Learning a Minibinder Interface Through Successive Changes

The target is a SnoaL-like domain-containing protein, and the binder is a 63-residue minibinder. Every structure and every binding effect described here is a computer prediction; none has been measured.

Target sequence: MSDQPTAEAPIDYDRLMQANLTQVFGEHDAEKRLAAITTLYAPDAVLNEPERTAKGHAEINDAVSELLATLPPDFAFRAQGPAMGHHGIGILRWGSGPRDGASVVDGMDIAHFQGGVIHSLTVFLIAKP
Starting binder sequence: NNNDKDKKRYLGLLFLYDKKTDKLVDVKVGTTKKKTKKDAAKHFKKKLKLFPKYKVRLAVFQI

Computed backbone of the complex, before any changes:
Amino acid sequence: MSDQPTAEAPIDYDRLMQANLTQVFGEHDAEKRLAAITTLYAPDAVLNEPERTAKGHAEINDAVSELLATLPPDFAFRAQGPAMGHHGIGILRWGSGPRDGASVVDGMDIAHFQGGVIHSLTVFLIAKP
Amino acid sequence: NNNDKDKKRYLGLLFLYDKKTDKLVDVKVGTTKKKTKKDAAKHFKKKLKLFPKYKVRLAVFQI
């Protein structure tokens, strides 16, 4: 397909990456999460974690379910400022920890967008000193 | 030799729960270098003994 325009609609990196953080990684209901994934991710999108890659909506949903099952239900992921992005690449810094407490593990999401959806999300975990 | 090229870094989270209320009270965080996730988990499981007054759960992540 060769009909891509020379100017694309602006990607709202902050809205989309915040939505991913809250509606995917913060959503414990697997059915609701899958609906959000379908909206936010391309059908063949990949989620890259240090130990694994998940490809496609179902595998991504399962990977998030597994992650959330290892964490307490009141463990929250919170953005540390707005996402930034340009040229289809977005970056969001986040923290994680008890809802009422300080972040105990920080991280960074790097997303590649195409056509207004995520084609890849790469997650880095950042150990605090 | 502990500087083996196939060692990886792991983050260990120890979730400390109040035994009576089942509420999360604290999270202890550590890191270790081990060949496998199983070995890293074994390392962090030794630390569960440090918190006998709590119910403790462990999560391990490669970093």

The binder meets the target mostly through its strands. On strand 1, the binder's Leu11 and Leu13 pack against the target's Val105, and Phe15 covers Pro72 and Phe75. Leu24, in a loop, rests on Pro72 and Pro98, while Val27 on strand 2 meets Pro98 and Val104. Lys37, on helix 1, packs against Glu51 and forms a salt bridge with it. On strand 3, Phe61 fills a greasy patch made by Leu67, Leu71 and Leu125, and Gln62 lies along Pro50 and Glu51. Ile63, just beyond, touches Leu125.

Each step below changes the best design so far, called the reference. Try to answer each question before reading on.

1. Q: The starting design is the first reference. Make two changes: valine 29 to asparagine and glutamine 62 to methionine. Val29, on strand 2, only grazes the target's Val104. Gln62 packs on Pro50 and Glu51, and its backbone hydrogen-bonds to Glu51. Does the pair reduce the binder's predicted affinity for the target?
A: No, the prediction is that it raises it, and this variant becomes the reference. Asn29's side chain now hydrogen-bonds to the backbone of Val104, and Met62 keeps all of Gln62's contacts. Elsewhere, the binder's Val27 reaches Phe75 and Arg57 hydrogen-bonds to the backbone of Thr70, though Leu13 lets go of Val105. Asparagine's polar side chain probably helps, but the two changes were not separated.

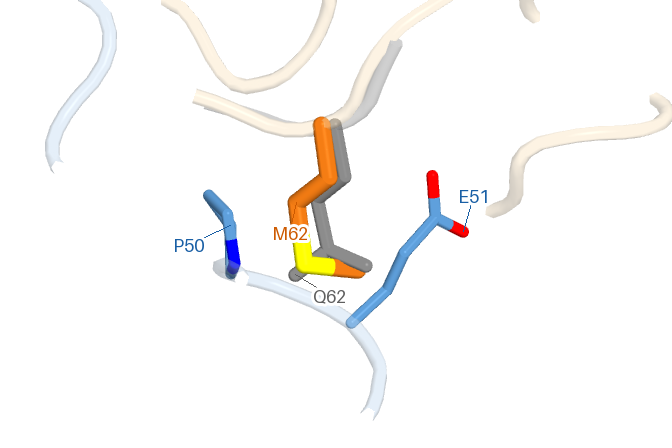
Close-up of glutamine 62 to methionine, with the old side chain gray, the new one orange and the target's Pro50 and Glu51 blue. Only one of the repeated predictions is pictured each time, with dashes for its possible hydrogen bonds; a bond that most other predictions lack is treated as absent in the text.

2. Q: Now change leucine 24 to phenylalanine, lysine 37 to methionine and phenylalanine 61 to tyrosine. In the reference, Leu24 packs on the target's Pro72 and Phe75, Lys37 pairs with Glu51, and Phe61 packs on Leu67 and Leu125. In terms of predicted binding, is this an improvement or a regression?
A: A large regression, so the reference stays. The model finds no reliable placement for the variant, and its new contacts cannot be read. One plausible cost is the salt bridge to Glu51, which uncharged methionine cannot make.

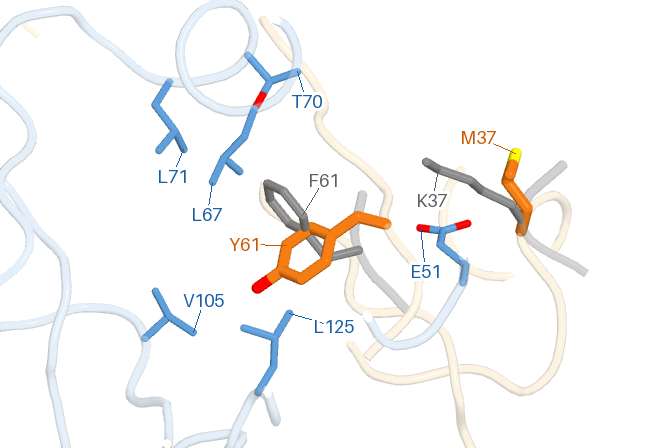
Close-up of phenylalanine 61 to tyrosine and lysine 37 to methionine, laid onto the earlier design's pose, with the target's Glu51, Leu67, Thr70, Leu71, Val105 and Leu125.

3. Q: Move to strand 1: phenylalanine 15 to leucine and tyrosine 17 to histidine. Phe15 packs on the target's Pro72 and Phe75; Tyr17 just brushes Pro72. Do these changes improve predicted complementarity at the interface?
A: No, predicted binding worsens greatly, and the reference is kept. Leu15 holds Pro72 but loses Phe75, His17 has no lasting contact, and Arg57 drops its hydrogen bond to Thr70. Leucine is smaller than phenylalanine and not aromatic, which may explain the lost contact with Phe75.

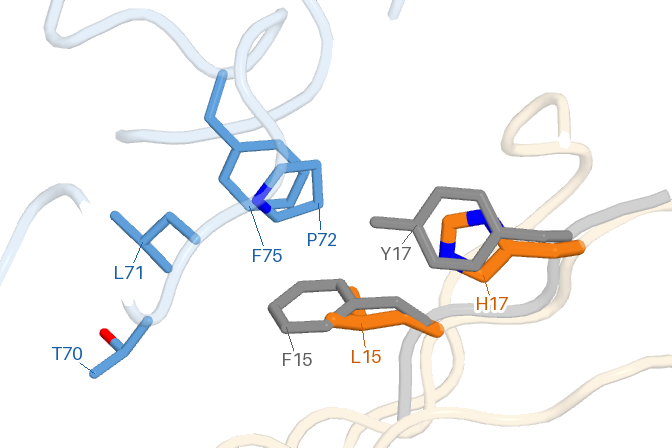
Close-up of phenylalanine 15 to leucine and tyrosine 17 to histidine, with the target's Thr70, Leu71, Pro72 and Phe75.

4. Q: For a short report: what is the expected effect on binding of leucine 24 to glutamine, asparagine 29 to tyrosine and alanine 59 to arginine? Leu24 sits on the target's Pro72 and Phe75, Asn29 hydrogen-bonds to the backbone of Val104, and Ala59 lightly touches Thr70.
A: It is expected to diminish binding severely; the reference does not move. No trustworthy pose emerges, so the contacts cannot assign blame. Polar glutamine is probably a poor substitute for leucine beside proline and phenylalanine.

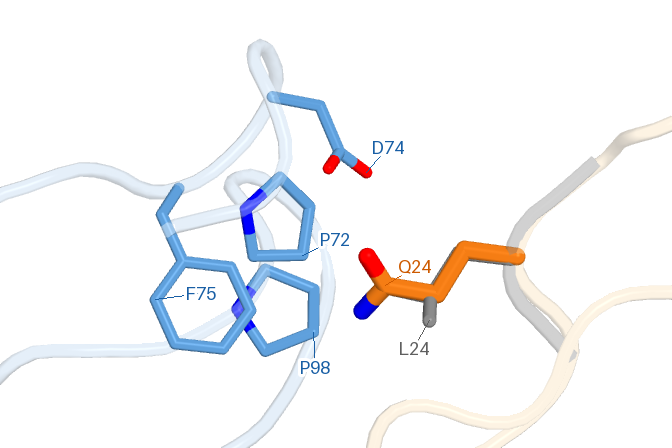
Close-up of leucine 24 to glutamine, laid onto the earlier design's pose, with the target's Pro72, Asp74, Phe75 and Pro98.

5. Q: Suppose you introduce leucine 24 to alanine, arginine 57 to glutamate and phenylalanine 61 to tyrosine. Leu24 and Phe61 make the greasy contacts already described, and Arg57's side chain hydrogen-bonds to the backbone of the target's Thr70. What happens to predicted binding?
A: It decreases by a large margin, leaving the reference in place. The pose is again unreliable. Tyrosine 61 has now appeared in two failing sets, perhaps because its hydroxyl suits a greasy patch poorly, but its partners changed too.

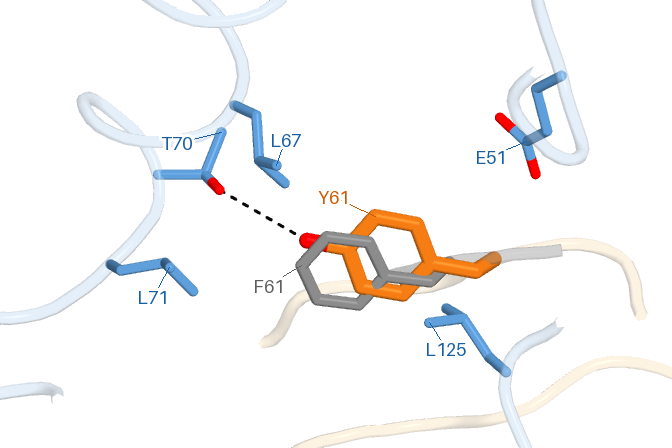
Close-up of phenylalanine 61 to tyrosine, with the target's Glu51, Leu67, Thr70, Leu71 and Leu125.

6. Q: Briefly: leucine 24 to alanine again, now with arginine 57 to leucine and isoleucine 63 to leucine, and predicted binding? Leu24 and Arg57 have the same roles as before, and Ile63 packs on the target's Leu125.
A: Essentially no effect, so the reference is retained. Ala24 loses its steady contact, but Leu57 packs on Pro72 and Leu63 reaches Ala127 as well as Leu125. Leu13 also regains Val105 and Tyr17 gains Pro72, while Val27 loses Phe75. The gains may offset the losses.

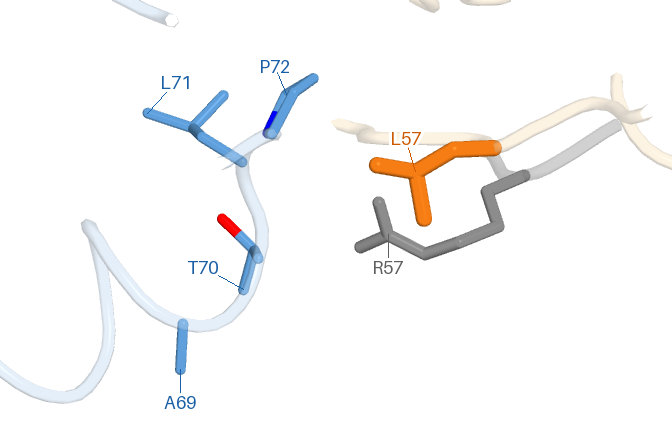
Close-up of arginine 57 to leucine, with the target's Ala69, Thr70, Leu71 and Pro72.

7. Q: Change lysine 53 to aspartate, arginine 57 to phenylalanine and phenylalanine 61 to leucine. Lys53, in a loop, has no steady contact; Arg57 hydrogen-bonds to the backbone of the target's Thr70; Phe61 packs on Leu67 and Leu125. Does this set reduce predicted affinity?
A: No, it is predicted to raise it, and the triple variant becomes the reference. Phe57 packs on Thr70, Leu71 and Pro72, while Leu61 keeps only Leu125. Leu13 returns to Val105, but Leu24 leaves Pro72, Val27 leaves Phe75, and Met62 loses its backbone bond to Glu51. The broad nonpolar face of Phe57 probably outweighs these losses.

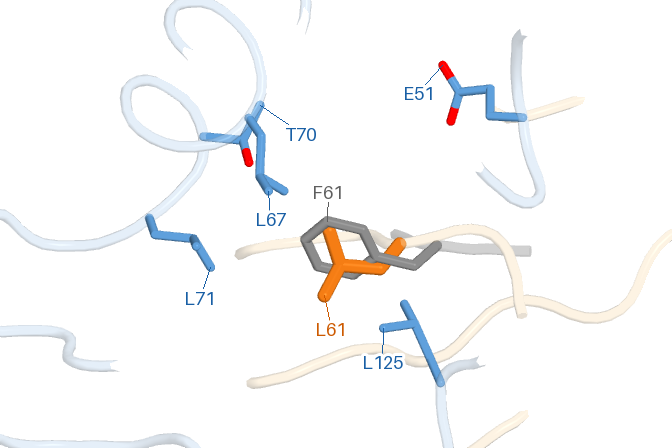
Close-up of phenylalanine 61 to leucine, with the target's Glu51, Leu67, Thr70, Leu71 and Leu125.

8. Q: Take leucine 14 to phenylalanine, phenylalanine 57 to glutamine and methionine 62 to arginine. Leu14 has no steady contact, Phe57 covers the target's Thr70, Leu71 and Pro72, and Met62 packs on Pro50 and Glu51. Is the variant a predicted improvement or regression?
A: A steep regression, and the reference holds. No dependable pose is found. Polar glutamine likely cannot replace the nonpolar cover of Phe57, though the other two changes may also matter.

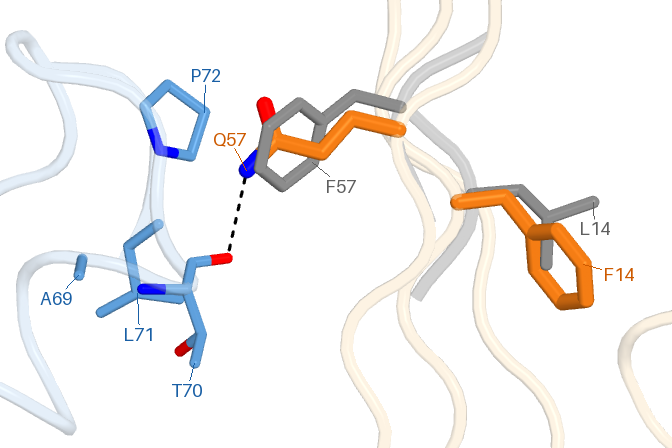
Close-up of phenylalanine 57 to glutamine and leucine 14 to phenylalanine, with the target's Ala69, Thr70, Leu71 and Pro72.

9. Q: Try phenylalanine 15 to leucine once more, with lysine 37 to arginine and isoleucine 63 to valine. Phe15 packs on the target's Pro72 and Phe75, Lys37 packs on and pairs with Glu51, and Ile63 rests on Leu125. Does predicted complementarity improve?
A: No, binding is predicted to worsen sharply; the reference survives. Yet Leu15 keeps both contacts, Arg37 keeps the salt bridge, and Val63 keeps Leu125. The visible losses are Leu11 and Leu13 coming away from Val105, and the contacts do not show which change causes them.

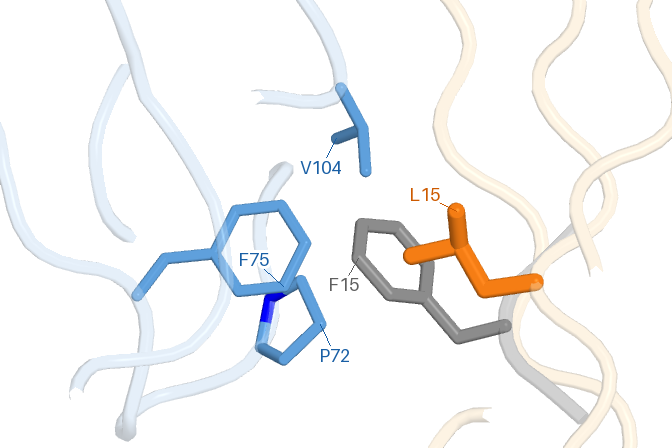
Close-up of phenylalanine 15 to leucine, with the target's Pro72, Phe75 and Val104.

10. Q: What is the expected effect of leucine 24 to valine, threonine 31 to isoleucine and isoleucine 63 to leucine? Leu24 now packs only on the target's Pro98, Thr31 on strand 2 grazes Ala127, and Ile63 packs on Leu125.
A: It is expected to enhance binding, and this variant takes over as the reference. Val24 keeps Pro98, Ile31 still only grazes Ala127, and Leu63 adds Ala127 to Leu125. Phe15 gains Pro98, and Tyr17 packs on and hydrogen-bonds to Asp74. The extra nonpolar contact from Leu63 may contribute, but credit belongs to the set.

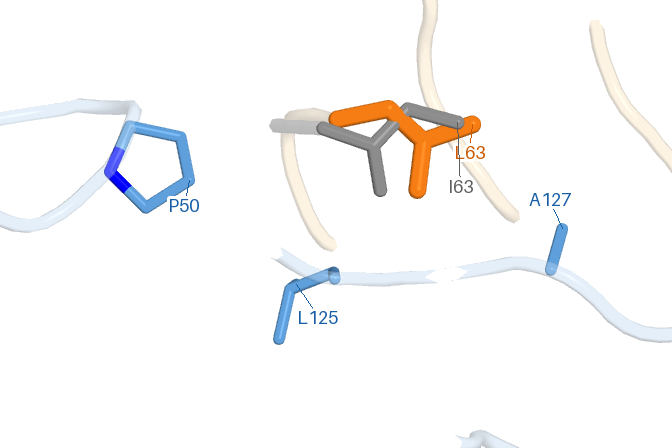
Close-up of isoleucine 63 to leucine, with the target's Pro50, Leu125 and Ala127.

11. Q: Plan valine 24 to phenylalanine, alanine 59 to leucine and leucine 61 to valine. Val24 packs on the target's Pro98, Ala59 skims Thr70 and Leu71, and Leu61 packs on Leu125. What happens to predicted binding?
A: It decreases greatly, so the reference remains. Phe24 and Val61 keep their contacts, and Leu59 even packs firmly on Thr70 and Leu71. However, Tyr17 no longer packs on Asp74 and Val27 leaves Pro98. The larger side chains at 24 and 59 may disturb their surroundings.

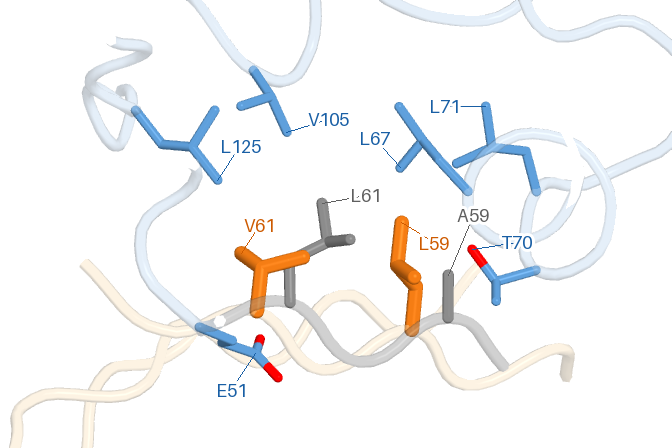
Close-up of leucine 61 to valine and alanine 59 to leucine, with the target's Glu51, Leu67, Thr70, Leu71, Val105 and Leu125.

12. Q: Briefly: tyrosine 17 to tryptophan, alanine 59 to valine and leucine 61 to tyrosine, and predicted binding? Tyr17 packs on and hydrogen-bonds to the target's Asp74; Ala59 and Leu61 are as in the last step.
A: Impairs it badly, and the reference is unchanged. The predicted pose is too uncertain to read. Tyrosine's hydroxyl is missing from tryptophan, a possible loss near Asp74, but three changes share the result.

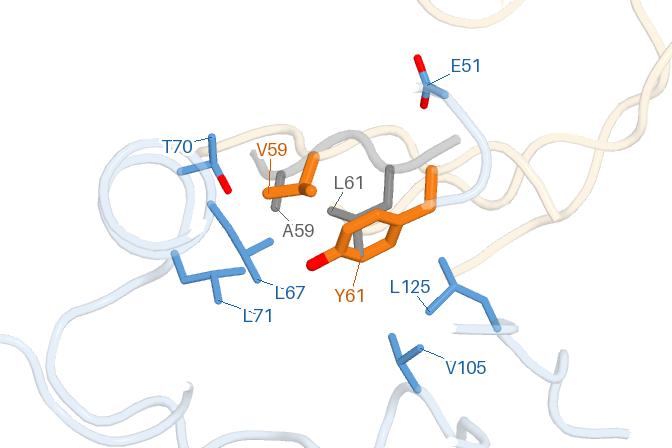
Close-up of leucine 61 to tyrosine and alanine 59 to valine, with the target's Glu51, Leu67, Thr70, Leu71, Val105 and Leu125.

13. Q: Swap phenylalanine 15 to tryptophan, valine 27 to phenylalanine and phenylalanine 57 to leucine. Phe15 touches the target's Pro72, Phe75 and Pro98; Val27 touches Pro98 and Val104; Phe57 covers Thr70, Leu71 and Pro72. Does this reduce predicted affinity?
A: Yes, heavily, and the reference stands. Trp15 and Phe27 both lose Pro98, and Leu57 keeps only Pro72. Leu13 loses Val104, and Tyr17 loses Asp74 entirely. Bulk at 15 and 27 may fit poorly, while leucine at 57 offers less surface than phenylalanine.

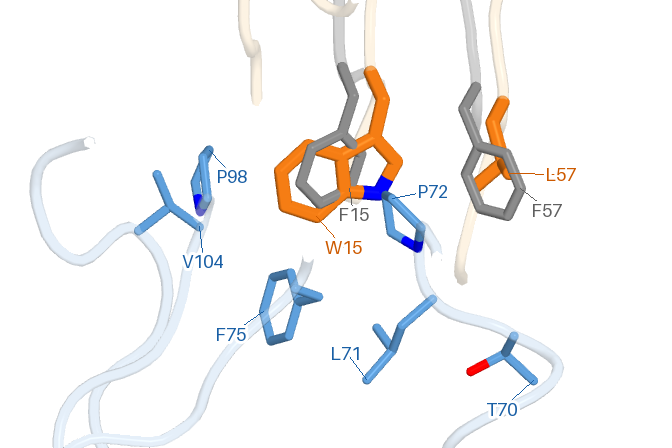
Close-up of phenylalanine 15 to tryptophan and phenylalanine 57 to leucine, with the target's Thr70, Leu71, Pro72, Phe75, Pro98 and Val104.

14. Q: Consider leucine 13 to isoleucine, phenylalanine 57 to asparagine and leucine 63 to isoleucine. Leu13 packs on the target's Val104 and Val105, Phe57 on Thr70, Leu71 and Pro72, and Leu63 on Leu125 and Ala127. Improvement or regression, by prediction?
A: A marked regression; the reference carries on. No reliable pose results. Small, polar asparagine is a likely weak point where Phe57 had nonpolar contacts.

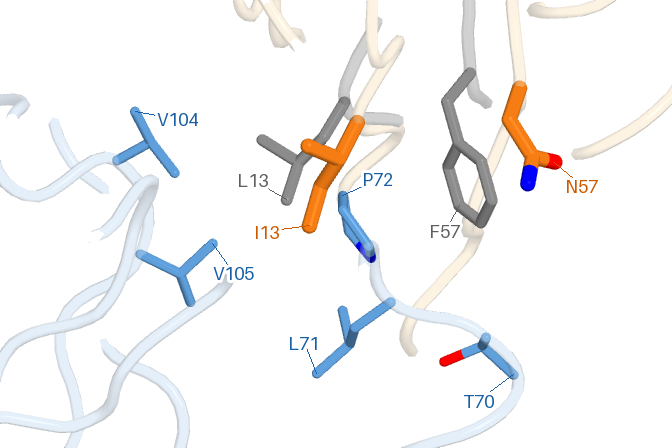
Close-up of phenylalanine 57 to asparagine and leucine 13 to isoleucine, with the target's Thr70, Leu71, Pro72, Val104 and Val105.

15. Q: Only two changes now: tyrosine 17 to methionine and valine 24 to tyrosine. Tyr17 packs on and hydrogen-bonds to the target's Asp74, and Val24 packs on Pro98. Does predicted complementarity improve?
A: No, binding is predicted to worsen, plainly rather than drastically, and the reference is kept. Tyr24 holds Pro98, but Met17 has no steady contact and Leu13 loses Val104. Methionine has no hydroxyl to replace the hydrogen bond to Asp74, a probable part of the cost.

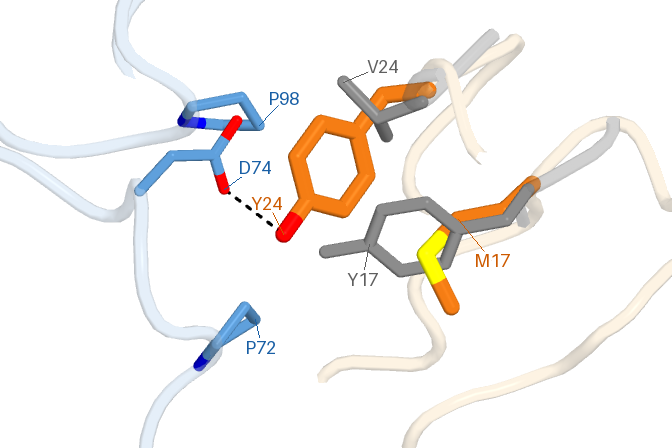
Close-up of valine 24 to tyrosine and tyrosine 17 to methionine, with the target's Pro72, Asp74 and Pro98.

16. Q: What is the expected effect of leucine 13 to isoleucine, phenylalanine 57 to tyrosine and leucine 61 to methionine? The old residues pack, in turn, on the target's Val104 and Val105; on Thr70, Leu71 and Pro72; and on Leu125.
A: It is expected to diminish binding strongly, so the reference persists. Ile13 keeps only Val105, and Tyr57 shifts to Pro72 and Pro73. Met61 keeps Leu125, and Tyr17 gains Pro72. Tyrosine's added hydroxyl may explain why it does not settle as phenylalanine did.

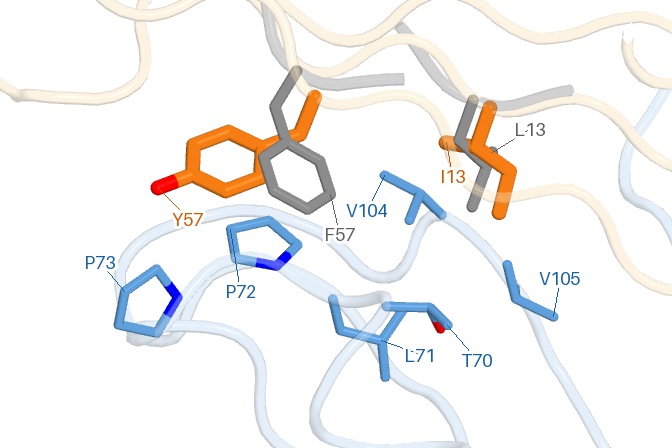
Close-up of phenylalanine 57 to tyrosine and leucine 13 to isoleucine, with the target's Thr70, Leu71, Pro72, Pro73, Val104 and Val105.

17. Q: You introduce asparagine 29 to glutamate and phenylalanine 57 to glutamate. Asn29 now merely grazes the target's Lys128 and Pro129, while Phe57 keeps its three contacts. What happens to predicted binding?
A: It falls a long way, and the reference is untouched. The pose cannot be trusted. A negative charge at 57 is probably unwelcome beside Leu71 and Pro72.

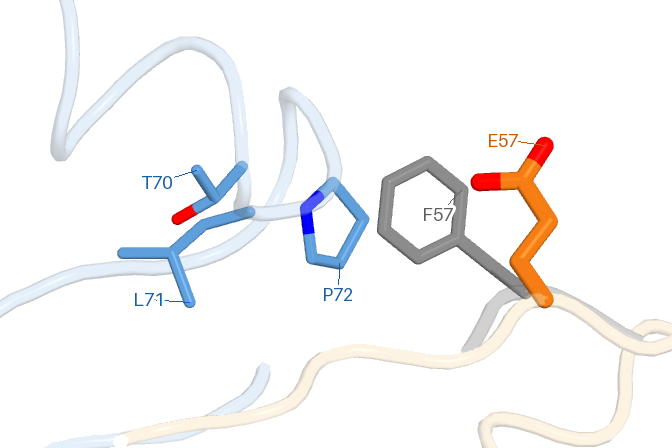
Close-up of phenylalanine 57 to glutamate, laid onto the earlier design's pose, with the target's Thr70, Leu71 and Pro72.

18. Q: Briefly: leucine 13 to phenylalanine, phenylalanine 15 to glutamate and valine 24 to isoleucine, and predicted binding? Leu13 packs on the target's Val104 and Val105, Phe15 on Pro72, Phe75 and Pro98, and Val24 on Pro98.
A: Impairs it, by a wide margin. The variant has no dependable pose. Charged glutamate is a likely misfit among Pro72, Phe75 and Pro98.

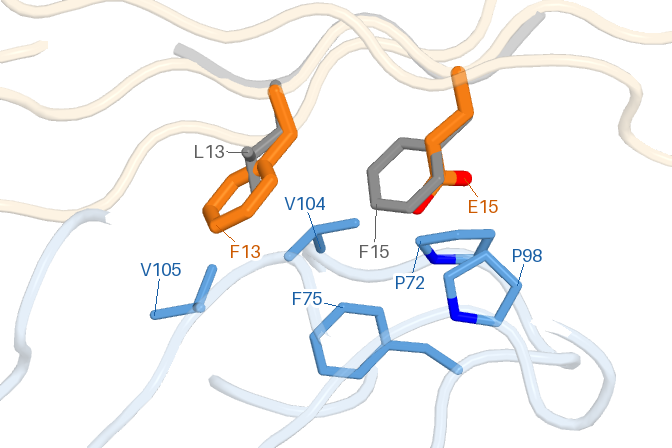
Close-up of phenylalanine 15 to glutamate and leucine 13 to phenylalanine, laid onto the earlier design's pose, with the target's Phe75, Pro72, Pro98, Val104 and Val105.

The overall best is therefore the variant from step 10, predicted to bind far better than the starting design.

Final binder sequence: NNNDKDKKRYLGLLFLYDKKTDKVVDVKNGITKKKTKKDAAKHFKKKLKLFPDYKVFLAVLML

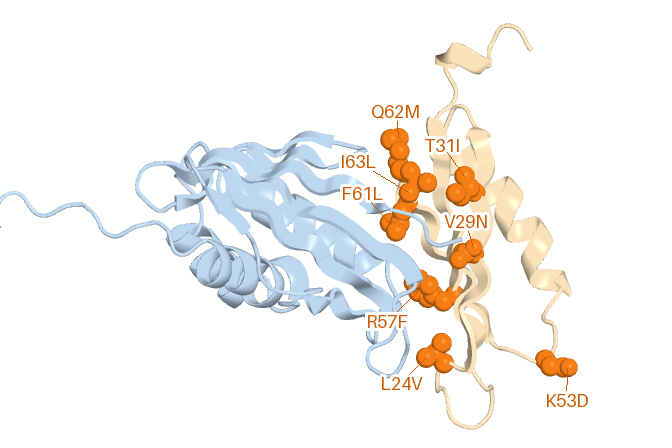
The whole final complex, with the target pale blue, the binder pale orange and the side chains that differ from the start shown as orange spheres.

What does this target want from a binder? The predictions favor a nonpolar surface with a few well-placed polar contacts. At 57, they favor phenylalanine over Thr70, Leu71 and Pro72; every set that replaced it fared far worse, whether with glutamine, asparagine, glutamate, leucine or tyrosine. At 15, they favor phenylalanine against Pro72, Phe75 and Pro98; sets with leucine, tryptophan or glutamate all lost ground.

Leucines at 11 and 13 serve the valine patch, Val104 and Val105, with Leu11 also reaching Ala127. Leucine at 61 and 63 suits Leu125, and Leu63 adds Ala127. Tyrosine at 61 is best avoided, since all three sets containing it failed. Position 24 needs a modest nonpolar side chain near Pro98: valine is in the best design, and alanine was tolerated in one set but not another. Val27 supports the same area.

For polar contacts, the predictions favor tyrosine at 17 for Asp74 and a positive charge at 37 for Glu51. Methionine at 62 fits along Pro50 and Glu51. Avoid placing charge or strong polarity in the greasy center, and be wary of extra bulk at 24, 27 and 59. Because most changes came in groups, treat these as leanings for single positions, not proofs.